The starting design is a 123-residue nanobody (VHH) modelled against a (2Fe-2S) ferredoxin from Gammaproteobacteria. All structures and binding changes described here are computed, not measured.

Target sequence: MPKPVRHVLVCSQNRPLNHPRGACAHHGAAAVAQKFSEVFQARNLWATYLLTQTACIGPCNLGPNIIVYPEGVMYNSVKPEDVEEIIDSHLIGGTPVERLLAPASVW

Starting design: QVQLVESGGGLVQAGGSLRLSCAASGRTISDYTMAWFRQAPGKEREFVAAVNRYGHPLYADSVKGRFTISRDNAKNTVFLQMNSLKPEDTAVYYCAAAKRPLRYGREESYDYWGQGTQVTVSS

Residues are numbered sequentially along each chain, not by an antibody scheme. The binder's CDR2 loop lies against an acidic helical stretch of the target. There, binder R53 forms salt bridges with target E84 and D88, while binder Y54 rests against E84, E85 and D88. Binder N52 and H56 both hydrogen-bond to target S89.

In CDR3, R100 lies against target R43 despite their shared positive charge. Binder L102 contacts target L45, T48 and Y49, and binder R103 meets target V5. Binder Y104 hydrogen-bonds to the backbone of target D88 and covers I92 and G93.

## Candidate 1: R100K

R100K is predicted to weaken binding relative to the starting design. Lysine keeps the positive charge next to target R43 but replaces arginine's flat guanidinium group with a compact amine. Arginines can stack despite their like charges, so the swap may remove useful packing in this setting. The variant has no reliable pose to test that idea, and the starting sequence remains the working design.

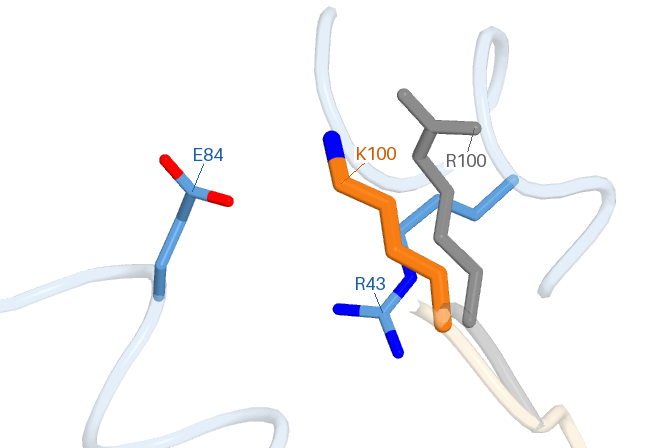
R100K beside target R43 and E84, with the old side chain in gray, the new one in orange and target residues in blue. Throughout, dashed lines are the polar contacts of just the one model drawn; the text follows the consensus of the predictions, so the two can differ.

## Candidate 2: L58S

With L58S, the binder ends up with better predicted binding. The CDR2 leucine only grazes target G93, whereas serine hydrogen-bonds to its backbone. Glycine offers no side chain for a leucine to pack against, so a small polar group that engages the main chain plausibly suits it better. L58S enters the working design.

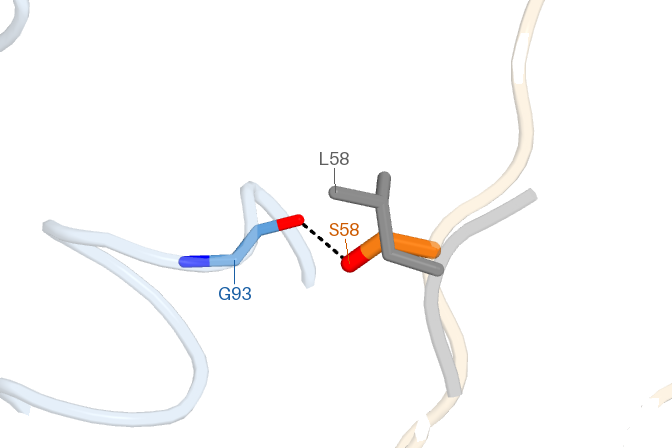
L58S next to target G93.

## Candidate 3: Y54E

Modelled binding under Y54E is severely impaired. The tyrosine ring lies across target E84, E85 and D88, and the glutamate variant cannot be placed with confidence. The swap removes a broad packing surface and puts a negative charge among acidic side chains, both of which probably contribute. The working design keeps Y54.

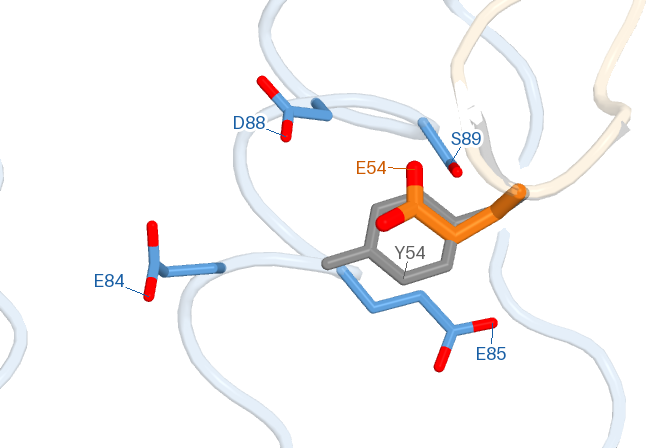
Y54E laid onto the working design's pose, with target E84, E85, D88 and S89.

## Candidate 4: N52F/R53Y/P57L/Y104S

When N52F/R53Y/P57L/Y104S is introduced into the working design, predicted binding is greatly weakened. The swaps remove the side chains that bond to target S89 (N52), pair with E84 and D88 (R53), and cover I92 and G93 (Y104). Binder P57 has only a marginal contact with target T95 to lose. No dependable pose emerges, and the set is dropped without any single swap being identifiable as the cause.

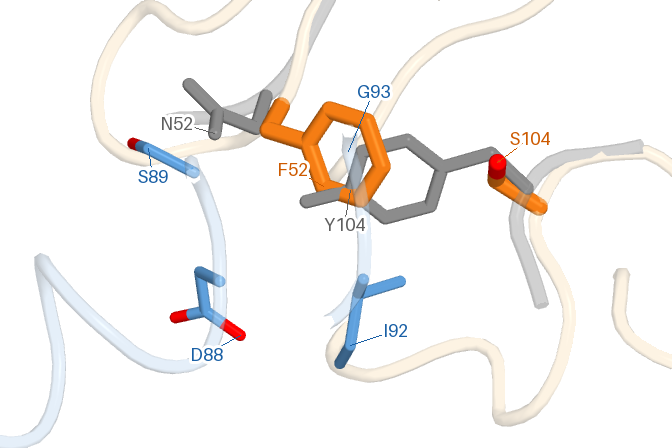
Y104S and N52F laid onto the working design's pose, with target D88, S89, I92 and G93.

## Candidate 5: Y54R

Y54R is expected to bind much more loosely than the working design. A positive charge might seem a natural partner for target E84, E85 and D88, yet the variant finds no convincing pose and is set aside. Since both charges fare badly at binder position 54, the tyrosine's contribution probably lies in ring packing, which opposite charge alone does not replace.

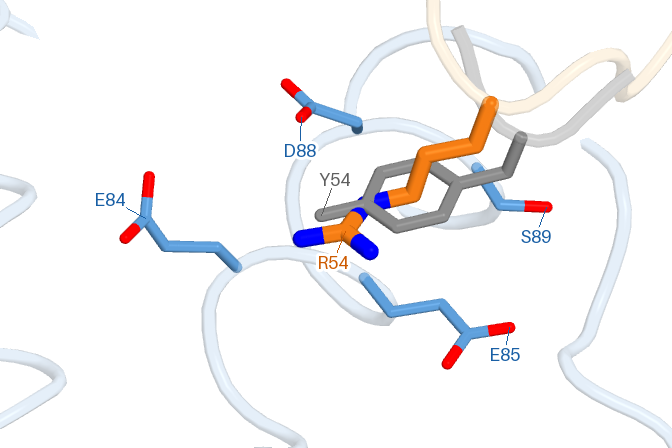
Y54R with target E84, E85, D88 and S89.

## Candidate 6: R100F

Computationally, the binder carrying R100F binds far less favorably than the working design. An aromatic ring could in principle stack on target R43 without the repulsion that arginine brings, but no trustworthy pose supports this. The position may need a long, flexible or charged side chain, and R100 stays.

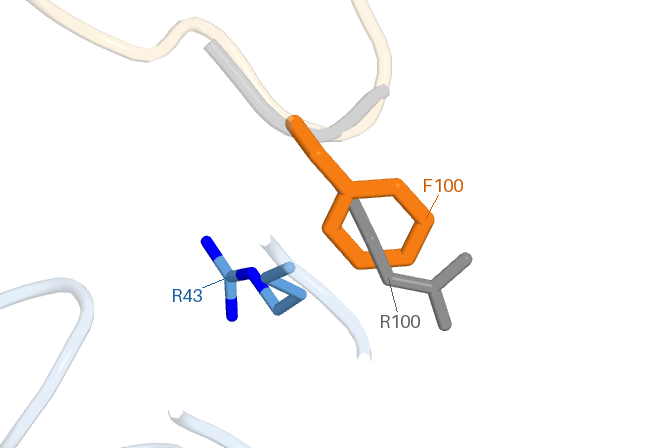
R100F laid onto the working design's pose, beside target R43.

## Candidate 7: Y54F/L102F/R103G/Y104L

Y54F/L102F/R103G/Y104L is predicted to leave binding about unchanged. Binder F54 still lies on target E84, E85 and D88, consistent with the ring being the useful feature. Binder F102 keeps the backbone hydrogen bond to target Y49 but loses packing on L45 and Y49, and G103, like the arginine it replaces, makes only glancing contact. Binder L104 holds on to target I92 while giving up G93 and the bond to D88.

Elsewhere, binder R53 gains packing on target E84, and the backbone of binder P101 gains a hydrogen bond to target R43. These gains may offset the losses. The swaps are not carried forward.

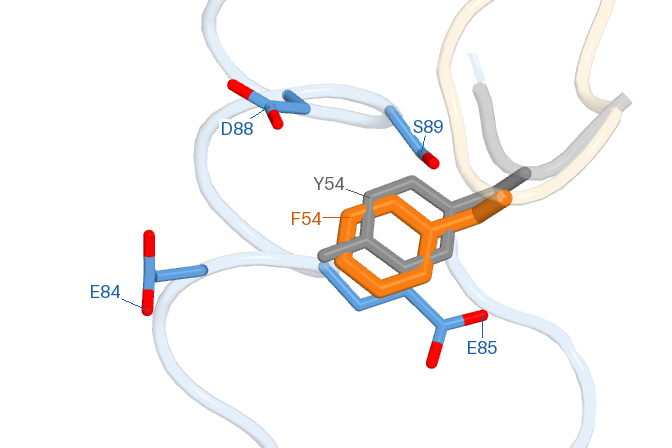
Y54F with target E84, E85, D88 and S89.

## Candidate 8: N52S/R53E/R103A/Y104N

With N52S/R53E/R103A/Y104N, predicted binding ends up far worse, and the pose is unresolved. R53E reverses the charge that pairs with target E84 and D88, a likely source of repulsion. However, N52S also shortens a partner of target S89, Y104N removes the ring over target I92 and G93, and R103A trims a lightly engaged side chain. Their effects cannot be separated, and none is kept.

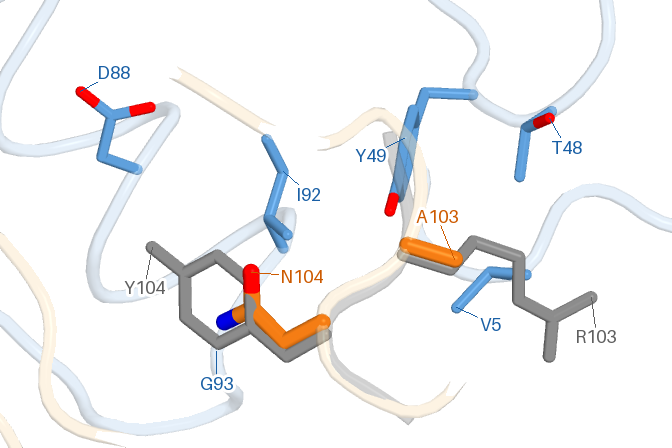
Y104N and R103A laid onto the working design's pose, with target V5, T48, Y49, D88, I92 and G93.

## Candidate 9: Y104F

Computed binding under Y104F is sharply impaired. Only a hydroxyl is removed, yet the variant has no reliable pose, which suggests that the tyrosine's hydrogen bond to the target D88 backbone matters in this loop. The bond is not indispensable in every setting, since candidate 7 tolerates leucine here alongside other swaps and new contacts. The working design retains Y104.

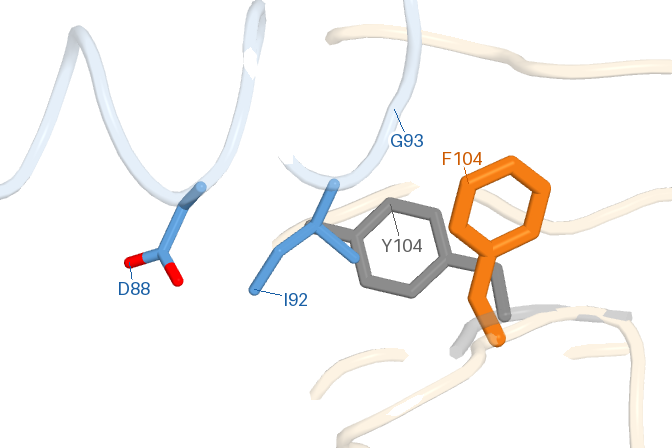
Y104F laid onto the working design's pose, with target D88, I92 and G93.

## Candidate 10: R53K/L102H/R103K/Y104R

Introducing R53K/L102H/R103K/Y104R greatly weakens predicted binding. Both lysines conserve charge, although K53 would have less reach toward target E84 and D88. The other swaps put polar or charged groups where binder L102 meets target L45 and Y49 and where binder Y104 meets target I92. A poor match to these nonpolar surfaces is plausible, but the variant cannot be placed and no swap is isolated. The set is discarded.

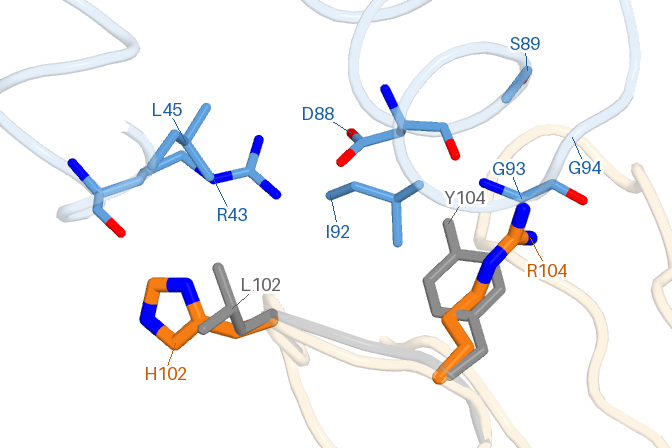
Y104R and L102H laid onto the working design's pose, with target residues including R43, L45, D88 and I92.

## Candidate 11: H56Y/S58D/R103Q/Y104W

H56Y/S58D/R103Q/Y104W is expected to bind far more weakly than the working design. Larger rings replace the side chains that hydrogen-bond to target S89 and the D88 backbone, and aspartate lacks the hydroxyl that serine offers to target G93. R103Q alters only faint contacts. Crowding and lost hydrogen bonds could both contribute, though there is no credible pose to show it. The working design is unchanged.

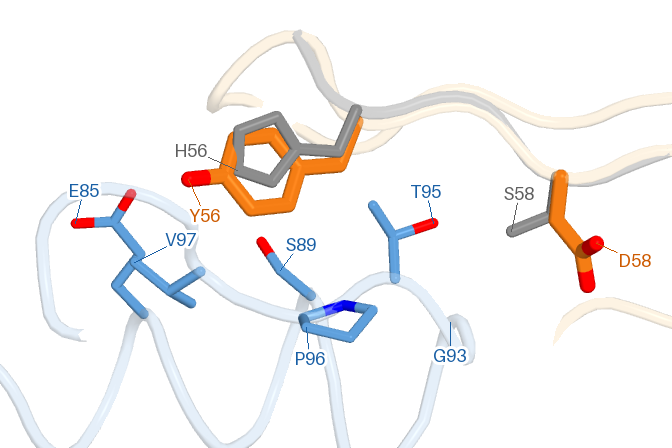
H56Y and S58D laid onto the working design's pose, with target residues including E85, S89, G93 and T95.

## Candidate 12: R100K

In the model, R100K, now on a binder carrying S58, binds much less favorably than the working design. As in candidate 1, arginine's contact with target R43 gives way to an uncertain pose. Serine at binder position 58 evidently does not make up for the swap, which is again left out.

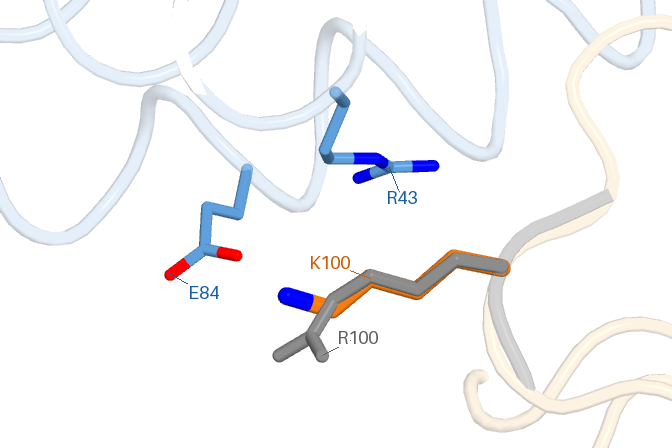
R100K laid onto the working design's pose, with target R43 and E84.

## Candidate 13: R100G

R100G is predicted to weaken binding greatly. Glycine removes the like charge near target R43, but it also removes the packing side chain and may loosen CDR3. No well-defined complex results, and the swap is rejected. Together with R100F, this suggests that relieving the repulsion is not enough to improve the interface.

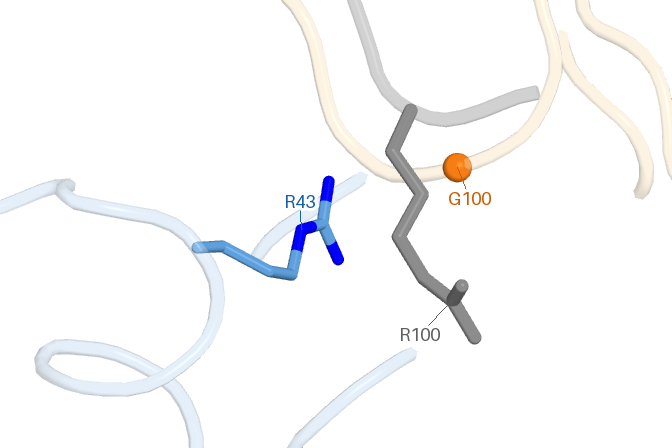
R100G laid onto the working design's pose, beside target R43.

## Candidate 14: H56S

With H56S, the binder ends up binding better in the model. Histidine both touches target S89 and hydrogen-bonds to it, whereas serine keeps only the packing, so the contacts do not explain the gain. A smaller side chain may let CDR2 settle more easily against the helix. H56S joins L58S in the working design.

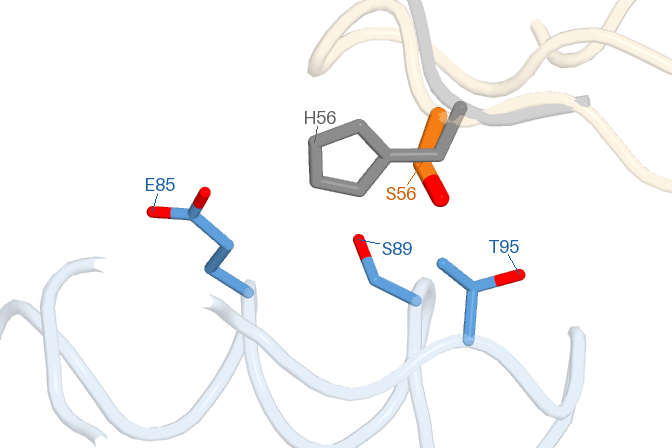
H56S with target E85, S89 and T95.

## Candidate 15: R100K

Predicted binding under R100K, with both serines now present, is impaired. This time the variant has a defined pose, in which lysine still lies against target R43 and the close approach of like charges is gone. These contacts do not account for the loss, although lysine may pack less well here than arginine. The swap is not adopted.

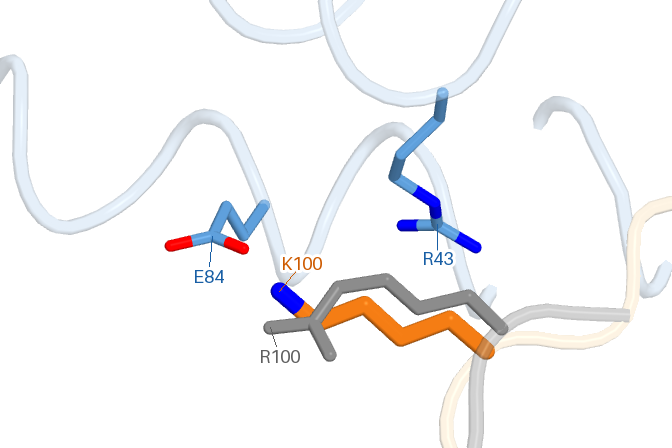
R100K with target R43 and E84.

## Candidate 16: R53Y/Y54K/S58A/Y104F

When R53Y/Y54K/S58A/Y104F is introduced, modelled binding falls steeply and no firm pose remains. The binder gives up the charge that pairs with target E84 and D88, the ring that lies on the acidic helix, and the hydroxyls directed at the G93 and D88 backbones. The result agrees with those for Y54R and Y104F alone, but each swap's share is unknown. None is carried forward.

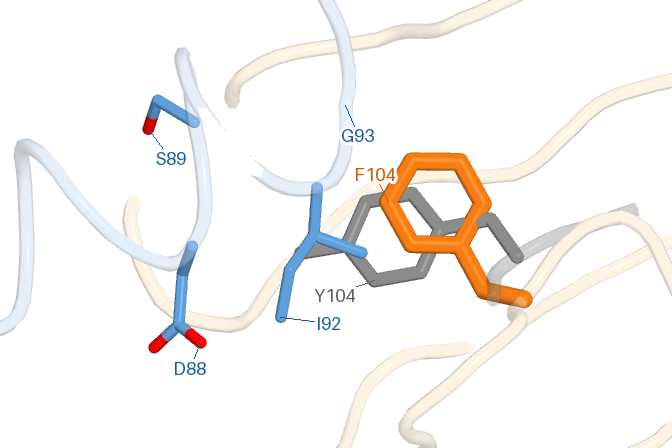
Y104F laid onto the working design's pose, with target D88, S89, I92 and G93.

## Candidate 17: K99R/R100K/L102I/R103L

Computationally, the binder carrying K99R/R100K/L102I/R103L binds more favorably than the working design. Binder K100 keeps the packing on target R43, adds a hydrogen bond to it through its own backbone, and forms a salt bridge with target E84. Binder I102 retains target L45 and the backbone bond to Y49 but loses packing on T48 and Y49. Binder L103 now rests on target T48, which the arginine only brushed, and binder S58 gains packing on target G93. Binder position 99 makes no steady contact before or after.

Because R100K alone is unfavorable each time, the neighboring swaps probably reshape CDR3 so that lysine can reach E84. The gain belongs to the combination, and all four swaps are kept.

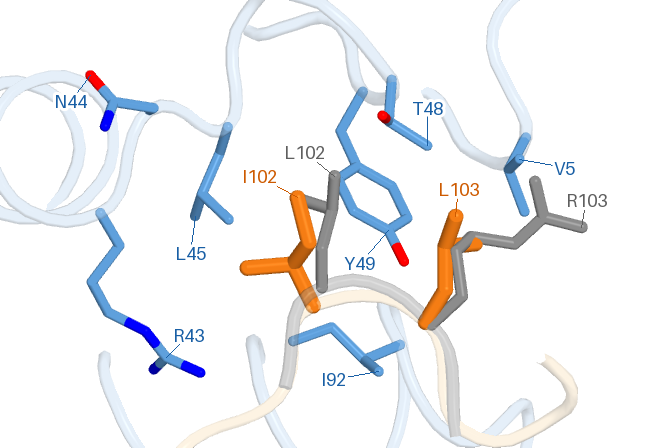
L102I and R103L with target residues including V5, R43, L45, T48 and Y49.

## The resulting design

The best design carries H56S/L58S/K99R/R100K/L102I/R103L. It is predicted to bind far better than the starting design, with moderate confidence in the modelled interface.

Final design: QVQLVESGGGLVQAGGSLRLSCAASGRTISDYTMAWFRQAPGKEREFVAAVNRYGSPSYADSVKGRFTISRDNAKNTVFLQMNSLKPEDTAVYYCAAARKPILYGREESYDYWGQGTQVTVSS

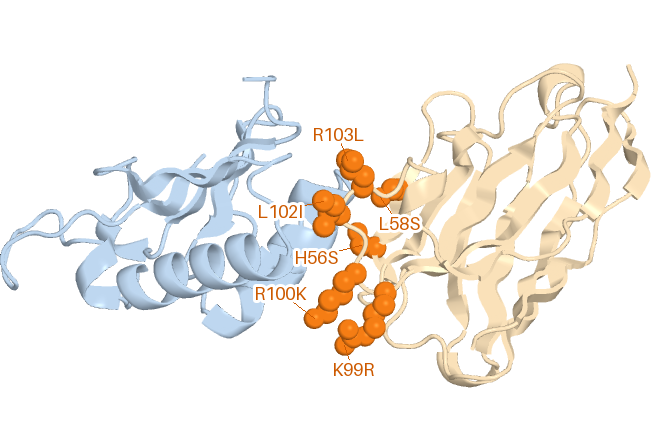
The final complex, with the target in pale blue, the binder in pale orange and side chains that differ from the start as orange spheres.

## What the target wants

Against the target's acidic helix, the predictions favor arginine at binder position 53 to pair with E84 and D88, and an aromatic ring at 54 for packing. They also favor serines at binder positions 56 and 58, beside target S89 and the G93 backbone. Binder N52 keeps its bond to S89 but is never tested alone. Tyrosine is the best-supported choice at 104, where it combines a bond to the target D88 backbone with packing on I92 and G93.

Near target L45, T48 and Y49, the favored CDR3 has aliphatic side chains at 102 and 103. Binder position 100 does best with a long, positive side chain: arginine in the original loop, or lysine when accompanied by R99, I102 and L103. The predictions argue against either charge at 54, phenylalanine or glycine at 100, and R100K or Y104F made alone, however conservative those two swaps appear.